# A minibinder against nitrous oxide reductase

The target is nitrous oxide reductase from Flavobacteriales.

Target sequence: MKNLVLACAIILLSACSSGPKEIAYGVDNCDFCTMTITDKPYGTELVTDKGKVYKFDSVECMISYMNEHDDVPFAHVLTSTMDNPGPLQDVKTCSFLVSPNLPSPMGANITPYSTKEFAVKAQSEYQGEVYSFFQVQSIVKPNHGHTH

Starting binder sequence: SRRFRRELRRLFRRLERRVDRDTLREAIRLLRRNGVSERLIESLYRFLRRNAGNRRKVRQFLDFFYRIVFQ

The predicted pose of the binder on its target:
């Protein structure tokens, strides 16, 4: 009885946690474009400092949401990856291939990889450019963010 | 093309003021003629149907959509 009460308390505390949430592919809708999130390698997620969770079908939809909410601090900025689809990884540790030969759900052709090495391997197959998350954000901006 | 870009912008300005079926239908036909993917076109239809009453969301999505088409 005592162990059951403690176990229930732990479960309740975890359920009240405001951390990242799993994406339900085929069920969850993108919080930017409203399309159903179906492509497991491309799912993305934002979690605010207050624990609000936003889910997206693509890196481009997540970045577009961030651009429209540039005054909101995000505690987590997360992506699935092509080499490890489903589990969410911090974008700061990912590498992104931009290639027309690897279409993405909303057409910016951004594909996340869990390591730079995987992104470079994909680049040798599909061509394109490998970016950090900071660099890839410029692709969705109106001015192309990048200098000449 | 300049004509495609100009015509799409005109239709999107109308949709920002009011999401109506005739304007949306015209935009979809224009996008198809110019080879825009059916998934991207479907996203336009679904987003505008769901968000017609929210001008800020409509403007933000149409800006995103326009950038993808002309990237």
């Amino acid at each position: 009885m005592k162990n059951l009460v403690l176990a229930c308390a732990i479960i309740l505390l975890s359920a009240c946690s405001s951390g990242p949430k799993e994406i339900a592919y085929g069920v969850d809708n993108c919080d930017f474009c409203t399309m159903t999130i179906t492509d497991k390698p491309y799912g993305t997620e934002l979690v605010t400092d207050k624990g609000k969770v936003y889910k997206f079908d693509s890196v481009e939809c997540m970045i577009s949401y961030m651009n429209e909410h540039d005054d909101v601090p995000f505690a987590h900025v997360l992506t699935s990856t092509m080499d490890n689809p489903g589990p969410l990884q911090d974008v700061k540790t990912c590498s992104f291939l931009v290639s027309p030969n690897l279409p993405s759900p909303m057409g910016a052709n951004i594909t996340p990889y869990s390591t730079k090495e995987f992104a470079v391997k994909a680049q040798s197959e599909y061509q394109g450019e490998v970016y950090s998350f900071f660099q890839v954000q410029s692709i969705v901006k109106p001015n192309h963010g990048h200098t000449h | 093309s300049r004509r495609f870009r100009r015509e799409l912008r005109r239709l999107f300005r109308r949709l920002e003021r009011r999401v109506d079926r005739d304007t949306l239908r015209e935009a979809i036909r224009l996008l198809r003629r110019n080879g825009v993917s059916e998934r991207l076109i479907e996203s336009l239809y679904r987003f505008l149907r769901r968000n017609a009453g929210n001008r800020r969301k409509v403007r933000q999505f149409l800006d995103f959509f326009y950038r993808i088409v002309f990237q």

All structures and binding outcomes here are computed predictions, and none has been measured.

## Helix 3 and the target's Met35

What p.Arg39Ile does to predicted binding is weaken it severely. In the starting design, our initial baseline, Arg39 on binder helix 3 lies against target Met35, forms a salt bridge with target Asp57 and hydrogen-bonds to the backbone of target Pro105. Isoleucine can supply neither polar interaction, which probably explains why the variant cannot be placed reliably on the target.

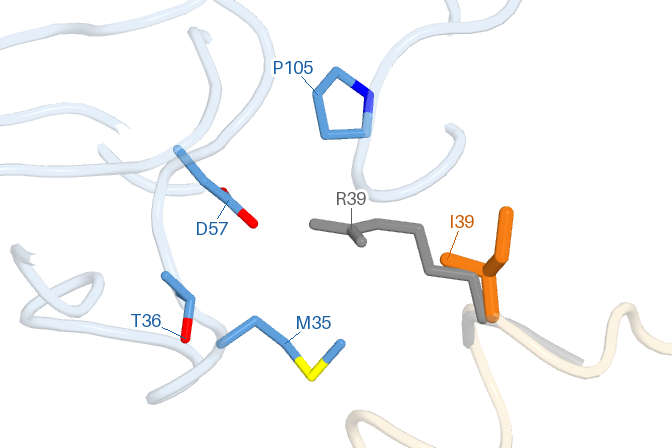
The p.Arg39Ile variant laid onto the earlier pose, with the old side chain gray, the new one orange, and target Met35, Thr36, Asp57 and Pro105 blue. Throughout, dashed lines are the polar contacts of just the one model drawn; a bond that most other predictions lack is treated as absent in the text.

With p.Arg46Phe, the modelled complex seems much more loosely bound. Binder Arg46, two turns further along the helix, also rests on target Met35. An aromatic ring might look a reasonable partner for methionine, but no dependable pose emerges, so this position may need flexibility or a polar tip.

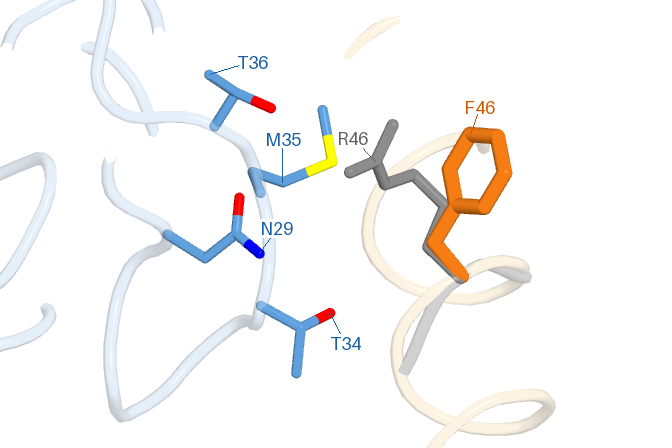
The p.Arg46Phe variant laid onto the earlier pose, beside target Asn29, Thr34, Met35 and Thr36.

With p.Arg46Met, the binder is predicted to rank below the baseline. Methionine keeps much of arginine's reach toward target Met35 and costs less than phenylalanine, yet the pose is again uncertain. Flexibility alone is apparently not enough, and the starting design remains the baseline.

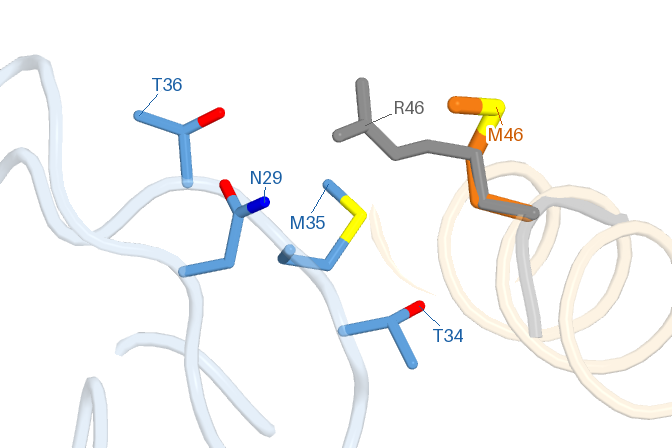
The p.Arg46Met variant laid onto the earlier pose, near target Thr34 and Met35.

## Helices 3 and 4 against the target's loops

What p.Arg46Gln and p.Arg67Asn together do to predicted binding is strengthen it, and both enter the baseline. Binder Gln46 keeps the contact with target Met35 while staying polar. On helix 4, binder Arg67 leans on target Pro142, whereas the shorter Asn67 only grazes that proline and the adjacent Lys141. Binder Arg50 also gains a hydrogen bond to the backbone of target Thr34. This variant alone cannot tell us which replacement helps.

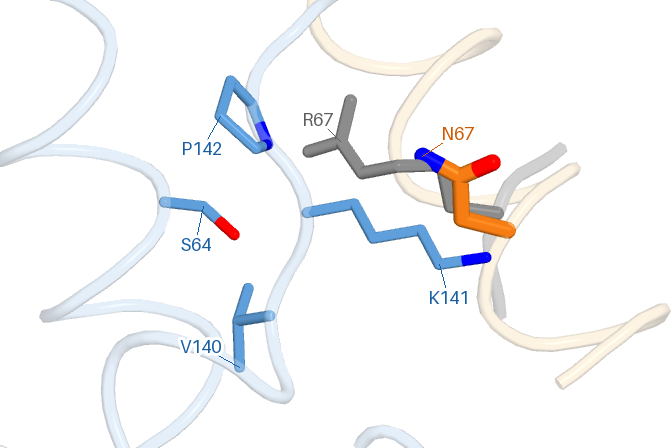
The p.Arg67Asn replacement near target Val140, Lys141 and Pro142.

With p.Ile68Phe, the complex is predicted to be far more loosely bound. Binder Ile68, on helix 4, sits against target Gly107 and Ala108, where the surface is largely backbone. The variant has no trustworthy pose, plausibly because the ring is too bulky for such a close approach.

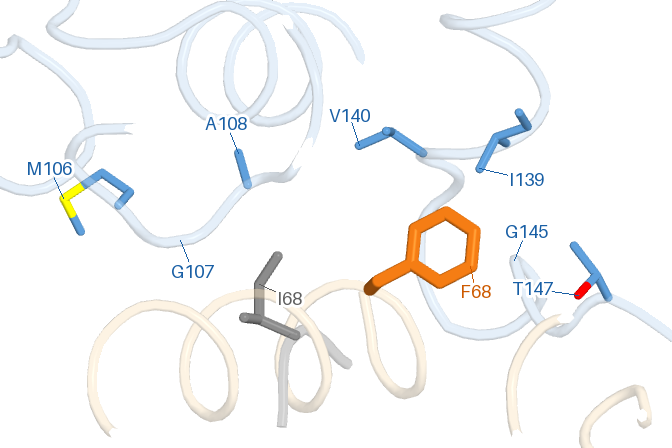
The p.Ile68Phe replacement with target Met106, Gly107, Ala108, Ile139 and Val140.

With p.Arg50Thr, the binder is expected to rank well below the baseline. Binder Arg50 reaches from helix 3 to hydrogen-bond with the backbone of target Thr34. Threonine is probably too short to do so, and its branched side chain suits a helix poorly. Either could explain the lack of a well-defined pose.

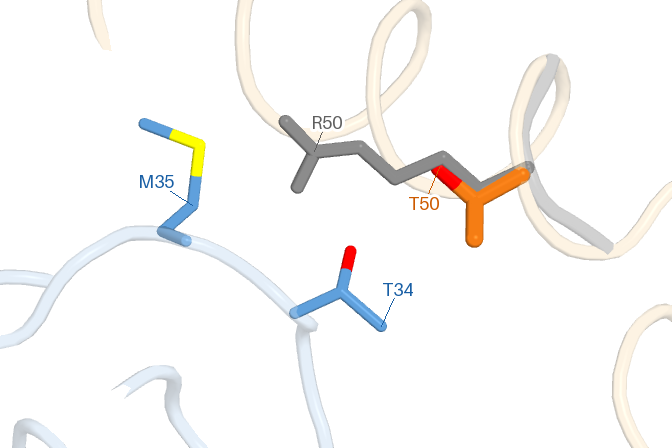
The p.Arg50Thr variant laid onto the earlier pose, with target Thr34 and Met35.

## Along the face of helix 4

What p.Gln60Asn does to computed binding is strengthen it, so Asn60 is carried forward. In the baseline, binder Gln60 touches target Glu68 without a hydrogen bond. Asparagine, one methylene shorter, keeps that contact, makes the bond and also meets target Asn143, which suggests a better-placed amide. Over on helix 3, binder Arg50 adds a hydrogen bond to the side chain of target Thr34.

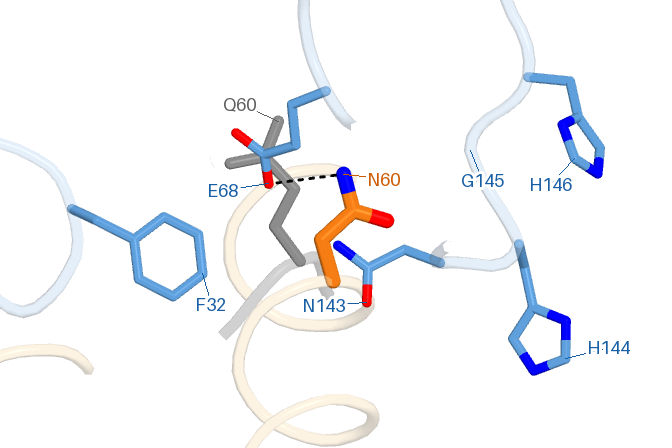
The p.Gln60Asn replacement with target Phe32, Glu68 and Asn143.

With p.Ile68Val, the modelled complex seems more loosely bound. Binder Ile68 covers both Gly107 and Ala108 of the target, while valine reaches only the glycine. The missing carbon presumably leaves part of this small patch uncovered.

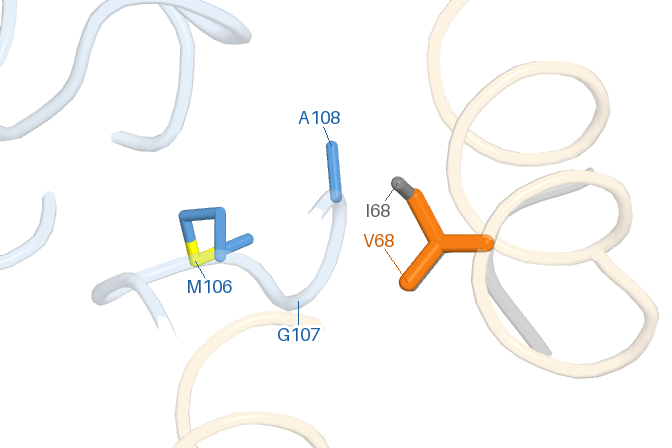
The p.Ile68Val replacement against target Met106, Gly107 and Ala108.

With p.Phe64Tyr, the binder likely ranks below the baseline in predicted binding. Binder Phe64 nestles among target Phe32, Glu60, Ser64 and Met106. Tyrosine trades target Ser64 for Val140 and hydrogen-bonds to the backbone of target Met106, while binder Arg50 loses its packing and side-chain hydrogen bond with target Thr34. The new bond may not repay those losses and the cost of stripping water from a hydroxyl.

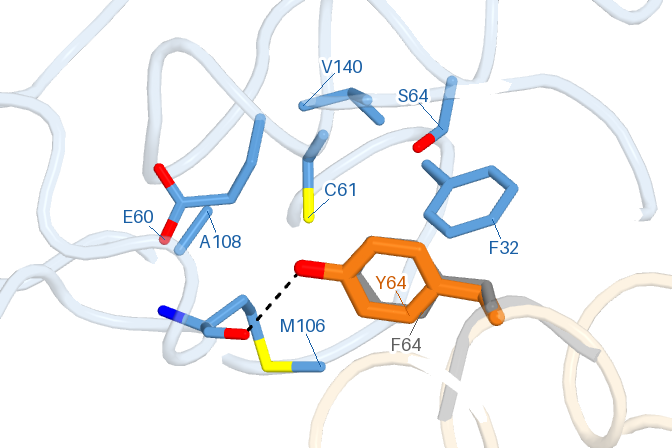
The p.Phe64Tyr replacement among target Phe32, Glu60, Ser64, Met106 and Val140.

## Across the two helices

What p.Ser43Thr and p.Asn60Lys together do to predicted binding is weaken it sharply. Binder Ser43 fits against target Met35 and Met106, and threonine additionally touches target Cys33. Binder Lys60 still lies on target Glu68, but forms no salt bridge and gives up both the hydrogen bond and the contact with target Asn143. Meanwhile binder Arg39 leaves target Met35, Asp57 and Pro105 to pair with target Asp39. Crowding by the added methyl could be responsible, but the two replacements cannot be separated here.

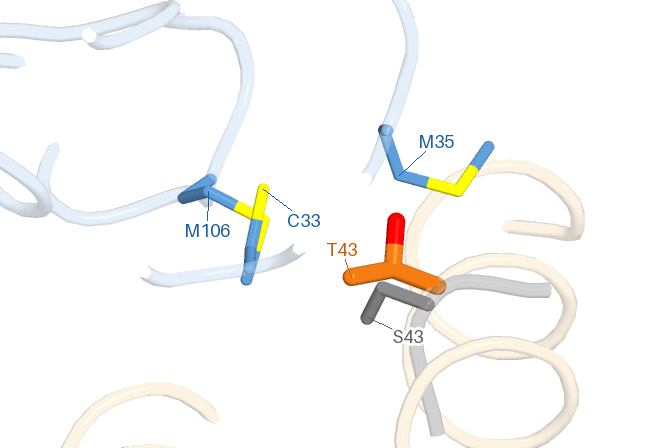
The p.Ser43Thr replacement with target Cys33, Met35 and Met106.

With p.Gln46Arg, the modelled complex seems about as tightly bound, and the baseline keeps glutamine. By now binder Gln46 only brushes target Thr34 and Met35. The restored arginine rests on that methionine and bonds to the threonine's backbone, while binder Arg50 loses its own hydrogen bonds to the same threonine, so the changes may cancel. This also hints that the earlier paired gain owes more to p.Arg67Asn, although the background has since changed.

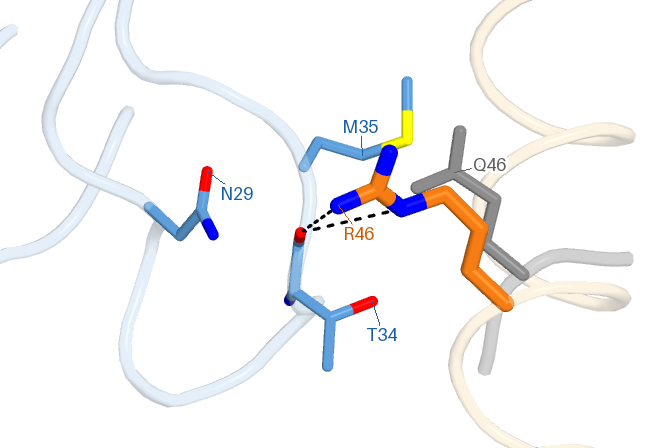
The p.Gln46Arg replacement beside target Asn29, Thr34 and Met35.

With p.Asn60Met and p.Phe64Met, the binder is predicted to rank far below the baseline. Helix 4 loses both the amide that bonds to target Glu68 and the ring that lies against target Phe32 and Met106. Flexible methionines reproduce neither feature, but with no reliable pose and both replacements made together, the damage cannot be apportioned.

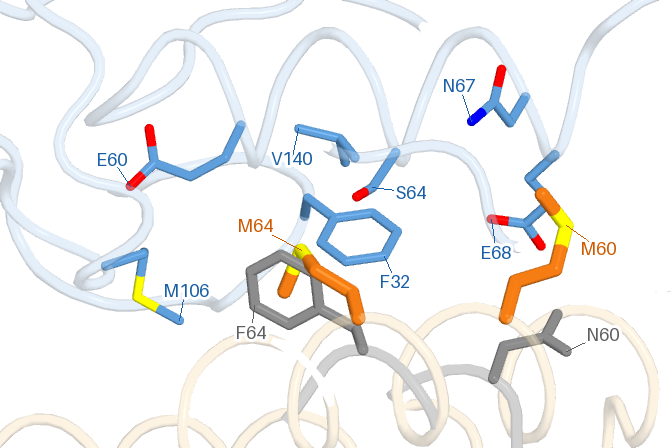
The p.Asn60Met and p.Phe64Met replacements with target Phe32, Glu60, Ser64, Glu68 and Met106.

## The target loops around Met106 and Cys33

What p.Leu40Gln does to modelled binding is strengthen it, and Gln40 joins the baseline. Binder Leu40, on helix 3, offers target Met106 only a nonpolar contact. Glutamine preserves the packing, adds a hydrogen bond to that residue's backbone and touches target Gly107. Binder Gln71 also settles against target Ala108. The likely lesson is that exposed backbone beside a hydrophobic side chain rewards a partner able to engage both.

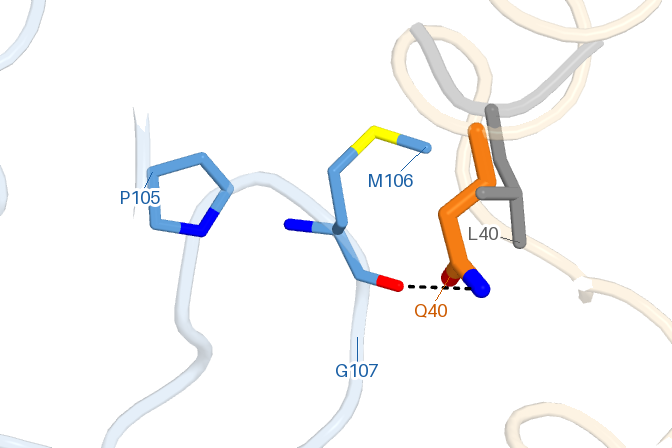
The p.Leu40Gln replacement with target Pro105, Met106 and Gly107.

With p.Phe47His, the predicted complex seems much more loosely bound. Binder Phe47, on helix 3, covers target Cys33 and Thr34, whereas the smaller, more polar histidine hardly reaches that loop. Binder Arg50 loses its hydrogen bonds to target Thr34, and a new contact between binder Phe61 and target Phe32 does not compensate. The phenyl ring may help seat the loop for its polar neighbours.

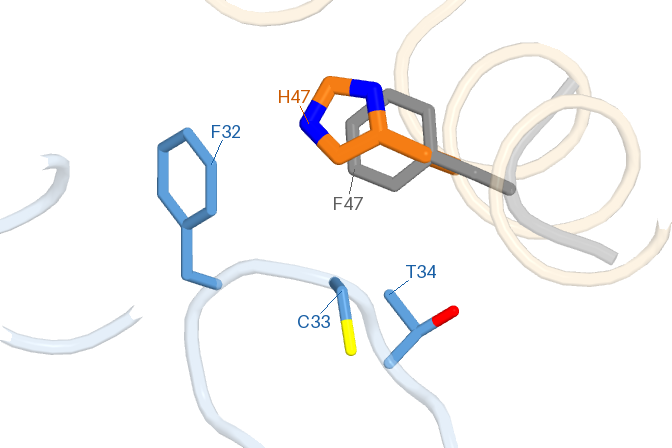
The p.Phe47His replacement beside target Phe32, Cys33 and Thr34.

With p.Ile68Leu, the binder is expected to rank below the baseline. Leucine keeps the contact with target Ala108 but loses target Gly107, the reverse of valine. Since leucine and isoleucine are the same size, the position of the branch seems to matter too.

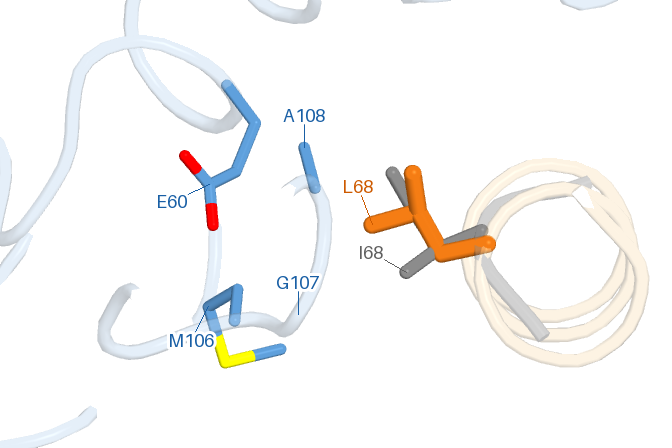
The p.Ile68Leu replacement with target Glu60, Met106, Gly107 and Ala108.

## The rim of the interface

What p.Arg56Met does to predicted binding is weaken it. Binder Arg56, on helix 4, forms a salt bridge with target Glu68, whereas methionine finds no lasting partner. Binder Phe61 again picks up target Phe32, but the lost charge pair appears to matter more.

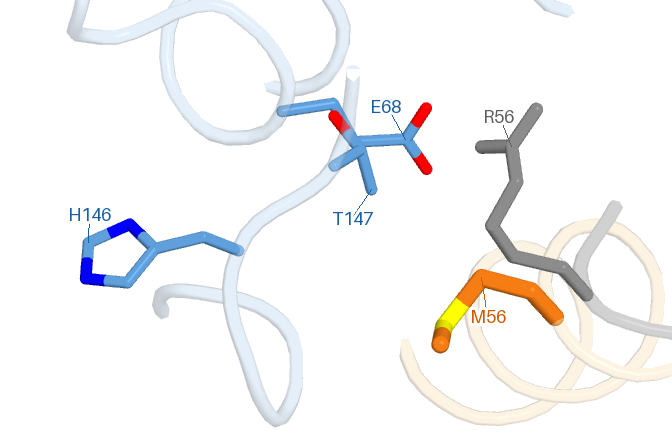
The p.Arg56Met replacement near target Glu68, His146 and Thr147.

With p.Asp63Leu and p.Gln71Phe, the computed complex seems more loosely bound. Binder position 63 stays marginal, skimming target His144 instead of Asn143. At the binder's C terminus, Phe71 keeps the contact with target Ala108 and adds target Val98 and Ile139, but loses glutamine's hydrogen bond to the backbone of target Gly107. That may be a poor trade, though an exposed leucine could also contribute.

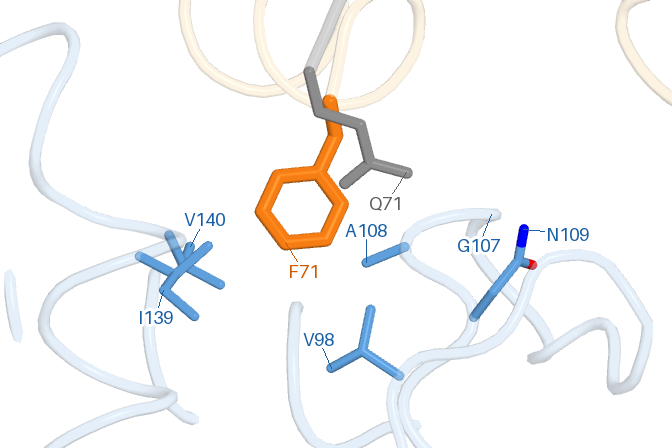
The p.Gln71Phe replacement among target Val98, Gly107, Ala108 and Ile139.

With p.Asp63Asn, the binder likely ranks alongside the baseline in predicted binding, and Asp63 stays. Either side chain makes only glancing contact with target Asn143, so the charge here seems to matter little.

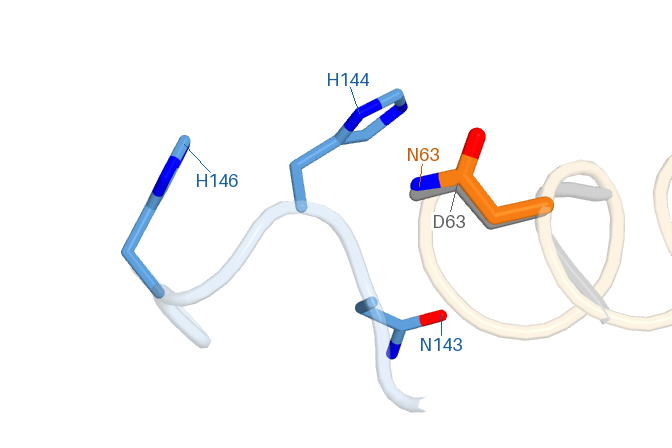
The p.Asp63Asn replacement near target Asn143, His144 and His146.

What p.Tyr45Glu does to predicted binding is strengthen it, and the replacement is kept. Neither residue at this helix 3 position makes steady contact with the target. Elsewhere, binder Gln46 takes over from Arg50 in hydrogen-bonding to the backbone and side chain of target Thr34, and binder Phe61 gains contact with target Phe32. Glutamate might stabilize this arginine-rich helix, but the contacts do not establish the cause.

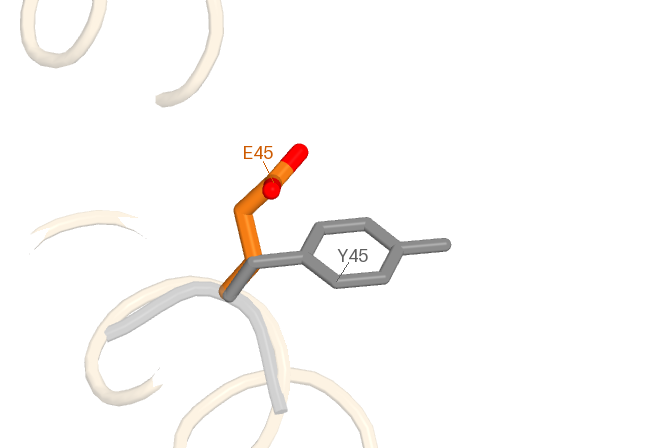
The p.Tyr45Glu replacement, with no target residue close enough to be drawn.

## The interface as a whole

The best design carries p.Leu40Gln, p.Tyr45Glu, p.Arg46Gln, p.Gln60Asn and p.Arg67Asn. It is predicted to bind far better than the starting design, and its interface is modelled with confidence.

Final binder sequence: SRRFRRELRRLFRRLERRVDRDTLREAIRLLRRNGVSERQIESLEQFLRRNAGNRRKVRNFLDFFYNIVFQ

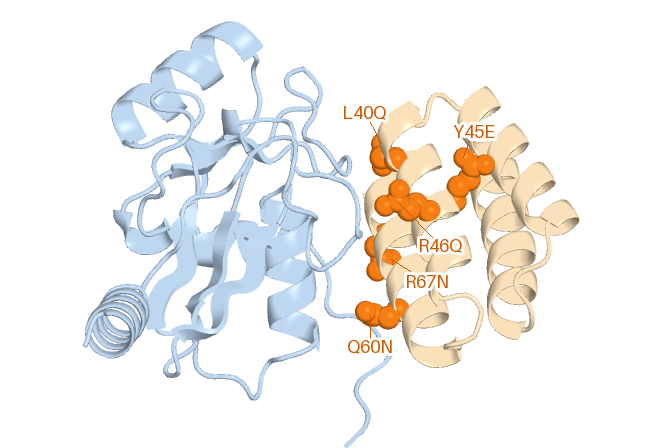
The whole final complex, with the target pale blue, the binder pale orange and the side chains that differ from the start as orange spheres.

The predictions favor a binder that covers the target's Phe32 to Met35 and Met106 to Ala108 loops with closely fitted side chains. On the binder, that means phenylalanine at 47 and 64, accompanied by the untested Phe61, and isoleucine at 68, where smaller, larger and differently branched residues all fare worse. A small serine at 43 looks prudent, although its only replacement comes in a pair.

Around that core, the predictions favor polar groups of suitable reach: binder Arg39 for target Asp57, binder Gln40 and Gln71 for the backbone of target Met106 and Gly107, and binder Asn60 for target Glu68. Binder position 46 does best with glutamine or arginine, and position 45, off the interface, prefers glutamate to tyrosine. Binder Arg50 and Arg56 are not among the final contacts, but replacing either is costly in earlier baselines.

What the predictions disfavor is exchanging these polar side chains for hydrophobic ones, or making the core rings at binder positions 47 and 64 more polar. A new contact is best judged by what happens across both helices, since a local gain can come with a loss elsewhere.